Biochemist: A glutamate wedged between a glutamine and a histidine marks the loop this antibody Fv faces. The target is an RND efflux pump membrane fusion protein barrel-sandwich domain-containing protein from Flavobacterium sp.

Target sequence: MKNGTVSLPKAAVLSDETQEHLWIMKMTDKETAVKVPIKTGLESLGMIEILSPMLSPDDLILETGNYGLPDTAKVVIQK

Starting Fv: VH: QVQLKQSDAELVKPGASVKISCKASGYNFTDYFIHWVKQKPEQGLDWIGYIYPKKGKTKYNEKFKDKVTLTADKSSSTASMHLNSLTSEDSAVYFCKRSRAGLGYWGQGTTLTVSS VL: DILMTQSHKFMSTSVGDRVSITCKASQDVDFYLAWYQQKPGRSPKVLIYSADVRYTGVPDRFTGSGSGTDFTLTISNVQSEDLTDYFCQQTYKLPYTFGVGTKLELK

A model of the two together, with the target as the first chain:
């Protein structure tokens, strides 16, 4: 139970083939997501604590369609 | 709880082969890479390679590619390292560890002594 | 291969002191740096990962800092049980490589 940290579903957290490098894909505008390397903490019940960078509840993080994207990716969000 | 239990110490003669095992428990064995590390006194630690049990994928440090073969048996949750053509330079403690550095899971080590 | 250099093989300190152990990478490894403690006859124990994140259960007197090429493990209020070996490891690029270690000894 840590103050000020955000946890994300496991599906949002990507890794390289060695599993030593972790990142998320964060939307920077309505059609662009960028790779954000992360530092993680507690992993529990399908959720992973994100220790760095500081995320806000308003940040939009891809949970699907996120595998194999370039570091800066154009994405289509279906509504 | 996550545990990596390695096989017992080995005393072997030059030219022989040996197999060091690492039995995993407390997690889904196929979900994480198993890395192997060699430690000699006064010479520090060398990363040997990894195996991904789900797919049998291996990667070797070039320094060890002709010395080491890594395998994994999903049914017994056991990763193994086979060392061939042993010399005194292979005398060391060998560790298995699970991927990622932040997860902190190392086996207890297996001491290999190669002596005539 | 990325060379990890710990400039001091031995460092002397006293209980209660503050000591800093350094590790320098031969090229940029971003934050992909771990610190380990190892007592004689035991396996390495992770203290710090991602350069500055304490592993669960590690006392907060252990602090990691740095990024890129220059990294520091600082032990404040050194305890007698801290008088052992410390190594860094980069996990940025294969082959992963370790520093040769720094042994912390009683002055």
């Amino acid at each position: 139970m840590k103050n000020g940290t955000v946890s994300l579903p496991k599906a949002a957290v990507l890794s390289d083939e060695t599993q030593e490098h972790l990142w998320i894909m964060k939307m920077t505008d309505k059609e662009t997501a960028v790779k954000v390397p992360i530092k993680t903490g507690l992993e529990s019940l399908g959720m992973i604590e994100i220790l760095s960078p500081m995320l806000s509840p308003d940040d939009l993080i891809l949970e699907t369609g996120n595998y194999g994207l370039p570091d800066t990716a154009k994405v289509v969000i279906q509504k | 709880q996550v545990q990596l239990k390695q096989s017992d110490a080995e005393l072997v003669k030059p030219g022989a082969s040996v197999k060091i095992s690492c039995k995993a428990s407390g997690y889904n064995f196929t979900d994480y890479f198993i890395h192997w590390v060699k430690q000699k006194p006064e010479q520090g630690l060398d990363w040997i390679g990894y195996i991904y049990p789900k797919k049998g994928k291996t990667k070797y440090n070039e320094k060890f590619k002709d010395k080491v073969t890594l395998t994994a048996d999903k049914s017994s949750s056991t990763a193994s390292m086979h060392l061939n053509s042993l010399t005194s330079e292979d005398s060391a403690v060998y560790f298995c560890k699970r991927s990622r550095a932040g997860l902190g899971y190392w086996g207890q080590g297996t001491t290999l002594t190669v002596s005539s | 291969d990325i060379l990890m250099t710990q400039s001091h093989k031995f460092m002397s300190t006293s209980v209660g002191d503050r000591v800093s152990i350094t590790c320098k990478a031969s090229q940029d490894v971003d934050f992909y740096l771990a610190w380990y403690q190892q007592k004689p006859g035991r396996s390495p124990k992770v203290l710090i990962y991602s350069a500055d994140v304490r592993y669960t259960g590690v006392p907060d007197r252990f602090t990691g800092s740095g990024s890129g090429t220059d990294f520091t493990l600082t032990i404040s209020n050194v305890q007698s049980e801290d008088l052992t070996d410390y190594f860094c490891q980069q996990t940025y690029k294969l082959p992963y490589t370790f520093g040769v270690g720094t042994k912390l000894e009683l002055k």

Structural biologist: All structures and effects here come from a prediction model, and real binding may differ. Numbering runs sequentially along each chain; residues without VH or VL belong to the target.

Biochemist: What comes of VH Ser99Arg with VL Phe31Trp?

Structural biologist: VH Ser99, in CDR-H3, hydrogen-bonds to Gln19; VL Phe31, in CDR-L1, rests against Pro37 and Lys39. The candidate is inferior by the score. The arginine pairs with Glu20 and the tryptophan trades Pro37 for Ile38, while VH Ala101 shifts its backbone bond from Glu20 to Gln19. Arginine may be too bulky here, though either replacement could be responsible.

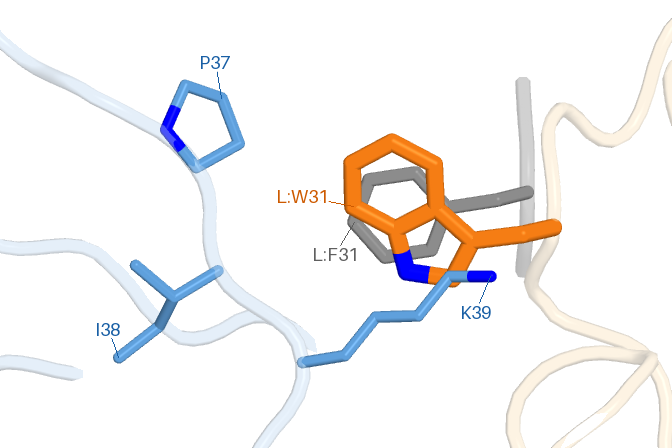
VL Phe31Trp beside Pro37, Ile38 and Lys39, with the old side chain gray, the new orange and the target blue. Each close-up shows one of several predicted models, with close polar atoms joined by dashes; only those that persist from model to model count as bonds in the text.

Biochemist: And VH Ala101Gly?

Structural biologist: This CDR-H3 alanine bonds to Glu20 through its backbone. Predicted affinity is higher, so this becomes the parent sequence. Glycine keeps that bond and adds one to Gln19's backbone. VH Gly102 now binds Glu20, VH Ser99 switches there from Gln19, and VH Tyr32 reaches Glu43. Removing the methyl probably lets the loop settle around Glu20.

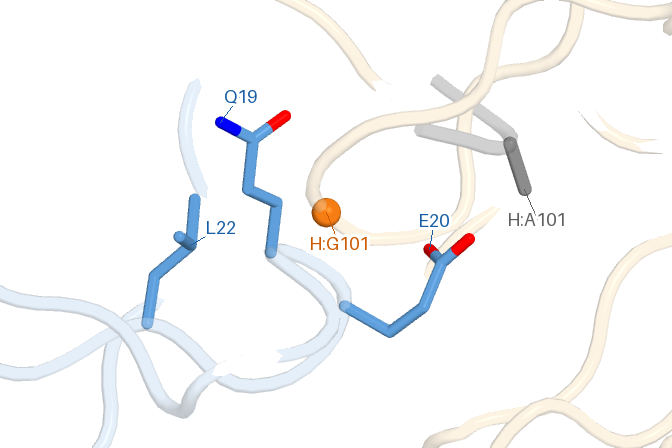
VH Ala101Gly near Gln19, Glu20 and Leu22, with the old binder superimposed on the new pose.

Biochemist: What about VL Ser50Tyr?

Structural biologist: The CDR-L2 serine lies against Lys39 and makes a backbone hydrogen bond to it. The calculation strongly disfavors the replacement. Tyrosine retains both contacts and adds Thr40, but VL Phe31 loses Pro37 and VL Val53 loses Lys39. The ring seems to displace its neighbors.

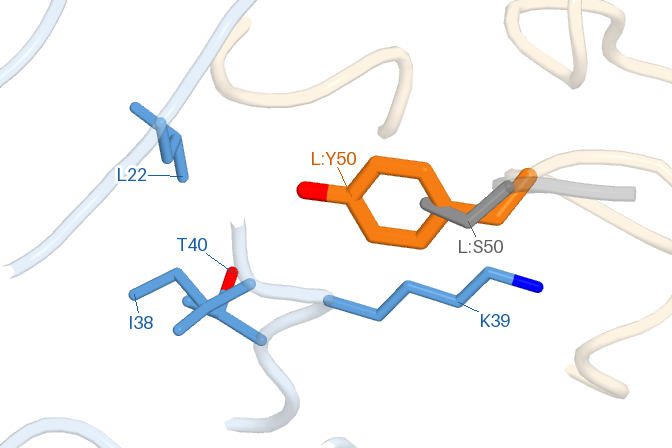
VL Ser50Tyr amid Leu22, Ile38, Lys39 and Thr40.

Biochemist: Suppose VL Phe31Trp accompanies VL Tyr96Phe?

Structural biologist: VL Phe31 touches Pro37 and Lys39; VL Tyr96, in CDR-L3, hydrogen-bonds to Thr18 and meets Glu20. This pair is superior by the score and joins the parent sequence. Tryptophan covers Pro37 and Lys39, phenylalanine lies against Thr18 and Glu20, and VH Tyr50 gains a bond to Glu17's backbone. Better nonpolar contact may outweigh the lost hydroxyl, but neither replacement can be credited alone.

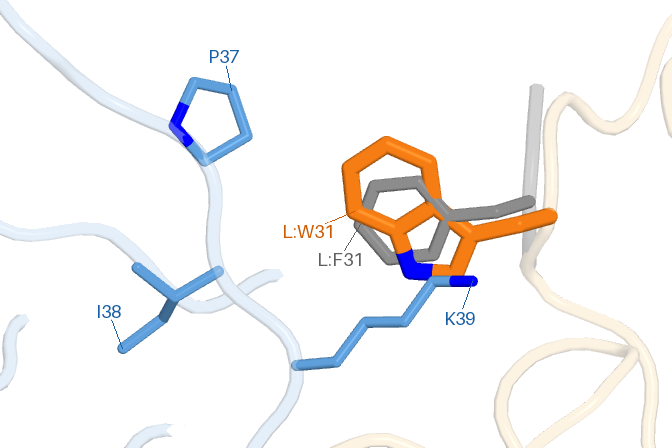
VL Phe31Trp with Pro37, Ile38 and Lys39.

Biochemist: How does VH Arg100Asp fare with VL Tyr92Phe?

Structural biologist: The CDR-H3 arginine lies along Gln19 and Leu22; the CDR-L3 tyrosine leans on His21 and binds it through the backbone. Predicted affinity is much lower. Both positions lose their packing, leaving backbone bonds to Glu20 and His21, respectively. Despite new salt bridges elsewhere, a short acidic side chain probably suits this glutamate-rich surface poorly.

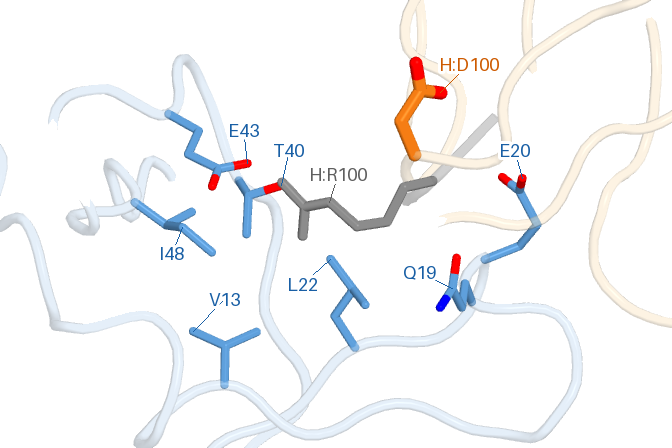
VH Arg100Asp near Gln19, Glu20, Leu22 and Glu43.

Biochemist: Take VH Ser99Asn, VL Tyr32Trp and VL Asp52Glu together.

Structural biologist: The original residues respectively hydrogen-bond to Glu20, rest on His21 and form a salt bridge with Lys39. The combination is far inferior by the score. Those contacts survive, and tryptophan adds a bond to Glu20's backbone, but VH Gly101 loses its bond to Glu20. Larger side chains may crowd that glutamate.

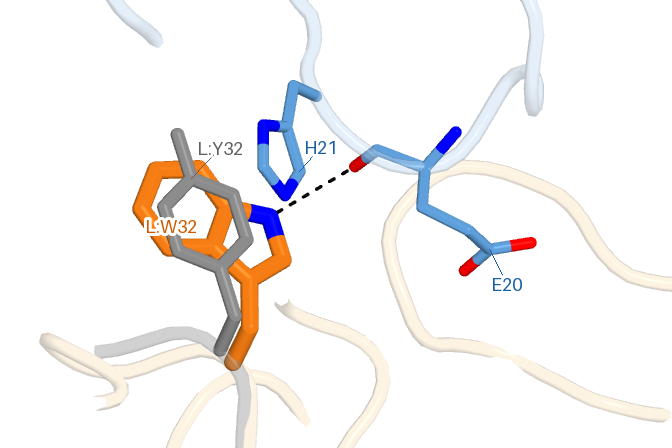
VL Tyr32Trp beside Glu20 and His21.

Biochemist: What happens with VH Lys57Asn and VH Gly102Phe?

Structural biologist: The CDR-H2 lysine pairs with Glu17, and the glycine's backbone binds Glu20. This candidate is heavily disfavored by the calculation. Asparagine makes no lasting contact, and phenylalanine meets Leu22 instead of Glu20. VH Gly101 loses Gln19, and VH Asp31 its salt bridge to Lys10. Lost charge and a rearranged CDR-H3 could both contribute.

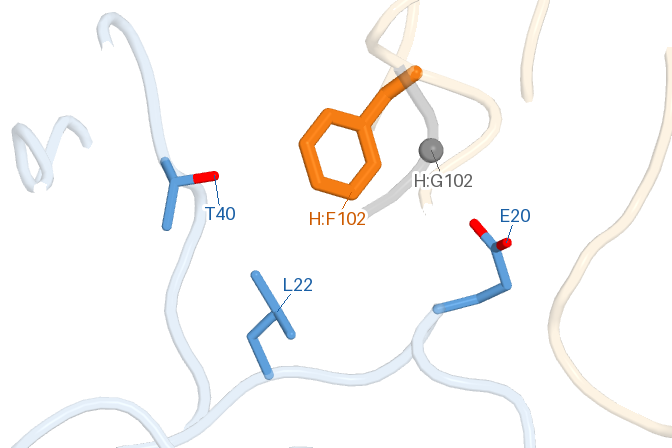
VH Gly102Phe near Glu20, Leu22 and Thr40.

Biochemist: And VH Arg100Gln with VH Gly104Ser?

Structural biologist: The arginine touches Gln19 and Leu22; the glycine, further along CDR-H3, has no persistent contact. Predicted affinity is essentially unchanged, so the parent sequence stays. Glutamine keeps Leu22, and serine stays clear of the target. Positive charge appears dispensable at VH position 100.

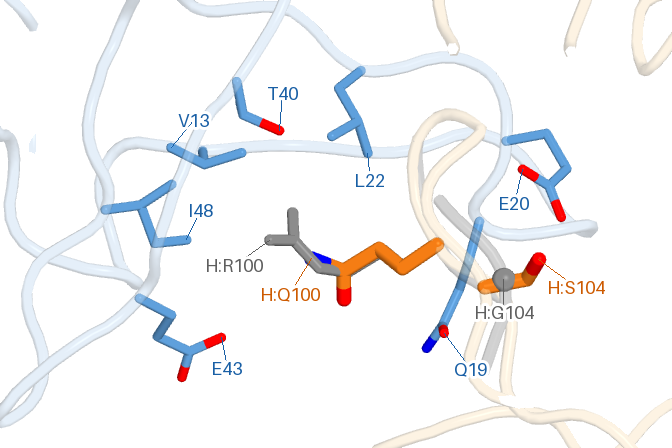
VH Arg100Gln and VH Gly104Ser, with target residues including Gln19, Glu20 and Leu22.

Biochemist: Consider VH Lys57Arg, VH Arg100Lys and VH Gly102Leu.

Structural biologist: These positions supply the Glu17 salt bridge, the packing against Gln19 and Leu22, and a backbone bond to Glu20. Together the replacements give a much lower predicted affinity. Arginine only grazes Glu17, lysine makes just a backbone bond to Glu20, and leucine brushes Thr40. VH Ser99 again loses Glu20 and VH Gly101 loses Gln19, suggesting that bulk at VH position 102 distorts the loop, although that replacement is not isolated.

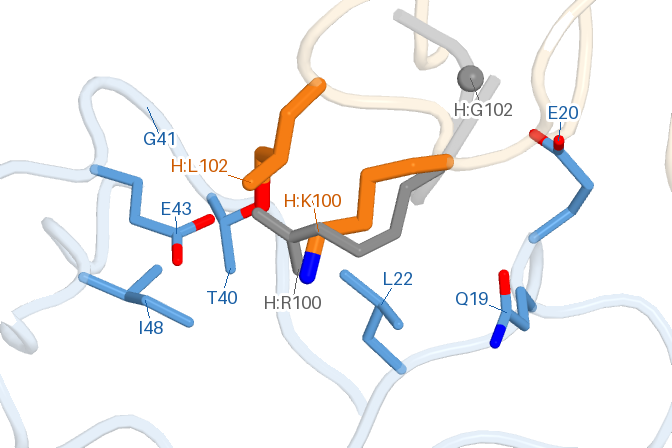
VH Arg100Lys and VH Gly102Leu near Gln19, Glu20, Leu22 and Thr40.

Biochemist: What of VH Ser99Thr, VH Arg100Val and VL Tyr32Arg?

Structural biologist: Serine binds Glu20, arginine spans Gln19 and Leu22, and the CDR-L1 tyrosine meets His21. By the score, the result is greatly inferior. Threonine loses the hydrogen bond and valine reaches only Gln19. The new arginine contacts Glu20 and His21, but VL Tyr49 releases Thr40's backbone and VL Val53 leaves Lys39. Branched side chains may fit CDR-H3 badly in combination, or the arginine may shift VL.

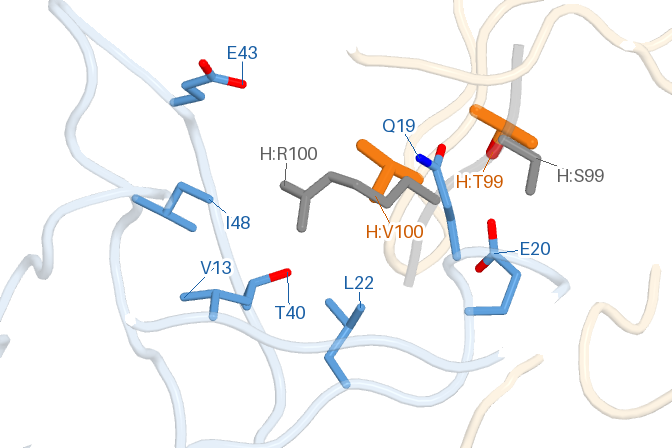
VH Arg100Val and VH Ser99Thr around Gln19, Glu20 and Leu22.

Biochemist: How about VH Tyr50Asn?

Structural biologist: This CDR-H2 tyrosine bonds to Glu17's backbone and touches Thr18. The calculation has no real preference, and the tyrosine stays. Asparagine loses both contacts, while VH Lys59 gains a salt bridge to Glu17, which may compensate.

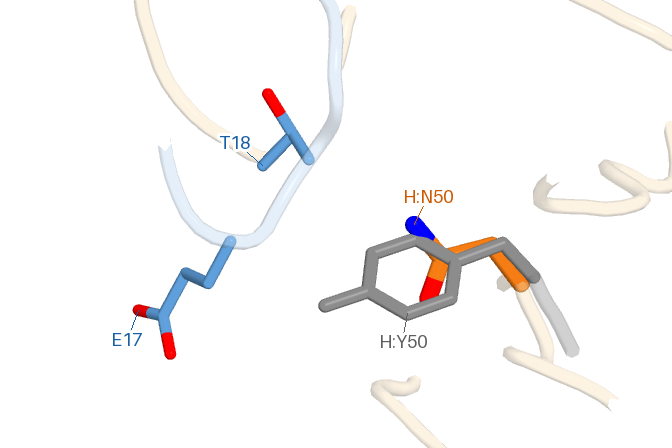
VH Tyr50Asn beside Glu17 and Thr18.

Biochemist: And VH Asn28Thr, VH Phe33His and VH Gly104Ser?

Structural biologist: Only the CDR-H1 phenylalanine has steady contacts, covering Glu17, Thr18 and Gln19, with a backbone bond to Gln19. The calculation favors this candidate, and all three replacements enter the parent sequence. Histidine keeps the Thr18 and Gln19 contacts and adds hydrogen bonds to Gln19 and Glu17's backbone. The other two remain off the target. A polar ring plausibly suits this polar loop, though its contribution is not isolated.

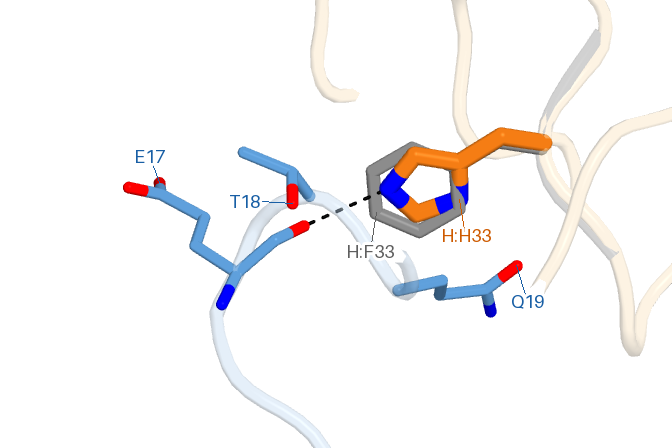
VH Phe33His against Glu17, Thr18 and Gln19.

Biochemist: What does VH Tyr50Met do?

Structural biologist: The tyrosine still binds Glu17's backbone and meets Thr18. The candidate is level by the score and is not retained. Methionine keeps only Thr18. Given the asparagine result, neither contact seems essential.

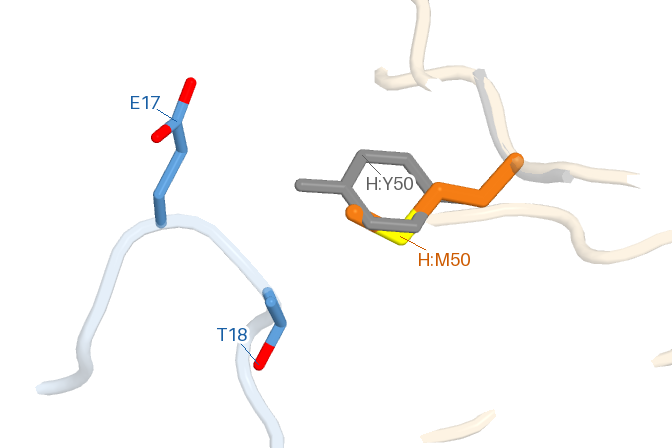
VH Tyr50Met with Glu17 and Thr18.

Biochemist: And VH Arg100Ile?

Structural biologist: Arginine lies against Gln19 and Leu22. Predicted affinity hardly moves, so it remains. Isoleucine touches both residues, suggesting that reaching Leu22 matters more than carrying a positive charge.

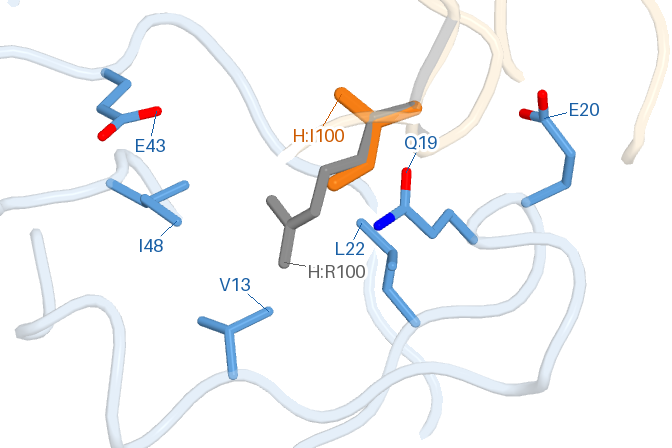
VH Arg100Ile near Gln19, Glu20 and Leu22.

Biochemist: What about VH Tyr105Leu with VL Thr56Ser?

Structural biologist: The CDR-H3 tyrosine skims Leu42, and the CDR-L2 threonine rests against it. The calculation neither favors nor disfavors the pair, leaving the parent sequence intact. Both new residues lose Leu42, which is probably peripheral.

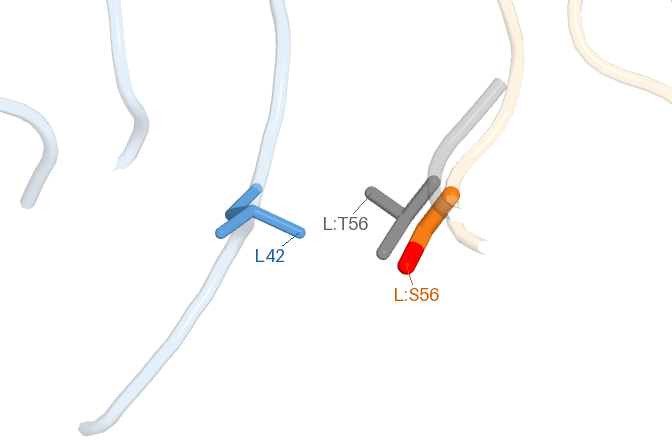
VL Thr56Ser beside Leu42.

Biochemist: Which design comes out best overall?

Structural biologist: The one carrying VH Asn28Thr, VH Phe33His, VH Ala101Gly, VH Gly104Ser, VL Phe31Trp and VL Tyr96Phe. It is far superior to the start by the score, with a confidently predicted interface.

Final Fv: VH: QVQLKQSDAELVKPGASVKISCKASGYTFTDYHIHWVKQKPEQGLDWIGYIYPKKGKTKYNEKFKDKVTLTADKSSSTASMHLNSLTSEDSAVYFCKRSRGGLSYWGQGTTLTVSS VL: DILMTQSHKFMSTSVGDRVSITCKASQDVDWYLAWYQQKPGRSPKVLIYSADVRYTGVPDRFTGSGSGTDFTLTISNVQSEDLTDYFCQQTYKLPFTFGVGTKLELK

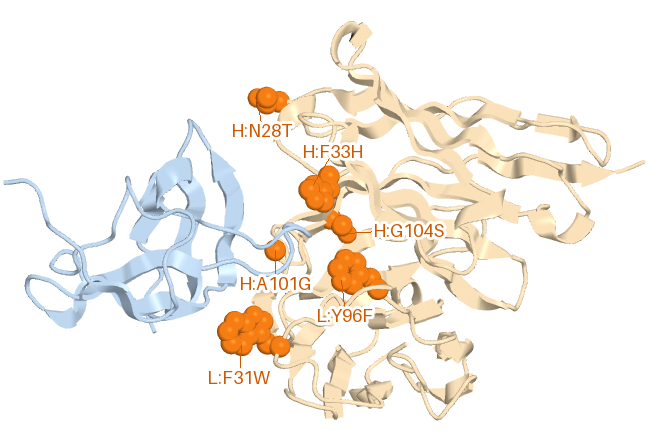
The final complex, with the target pale blue, the binder pale orange and side chains differing from the start as orange spheres.

Biochemist: So what does this target want?

Structural biologist: The predictions favor a close, hydrogen-bonded fit to the loop from Glu17 to His21. VH Ser99, VH Gly101 and VH Gly102 gather around Glu20, VH His33 offers a polar ring to Glu17 and Gln19, and VH Lys57 and VH Lys59 counter Glu17's charge. Aromatics cover Thr18 through VL Phe96, and His21 through VL Tyr32 and VL Tyr92. Lys39 takes the broad VL Trp31, the small VL Ser50 and the acidic VL Asp52. VH position 50 is tolerant, as is VH position 100 when its side chain reaches Leu22.

The predictions argue against tyrosine at VL position 50. On evidence from combined replacements only, they also discourage enlarging VH Ser99 or VH Gly102, placing aspartate at VH position 100, and replacing VH Lys57 or VL Tyr32.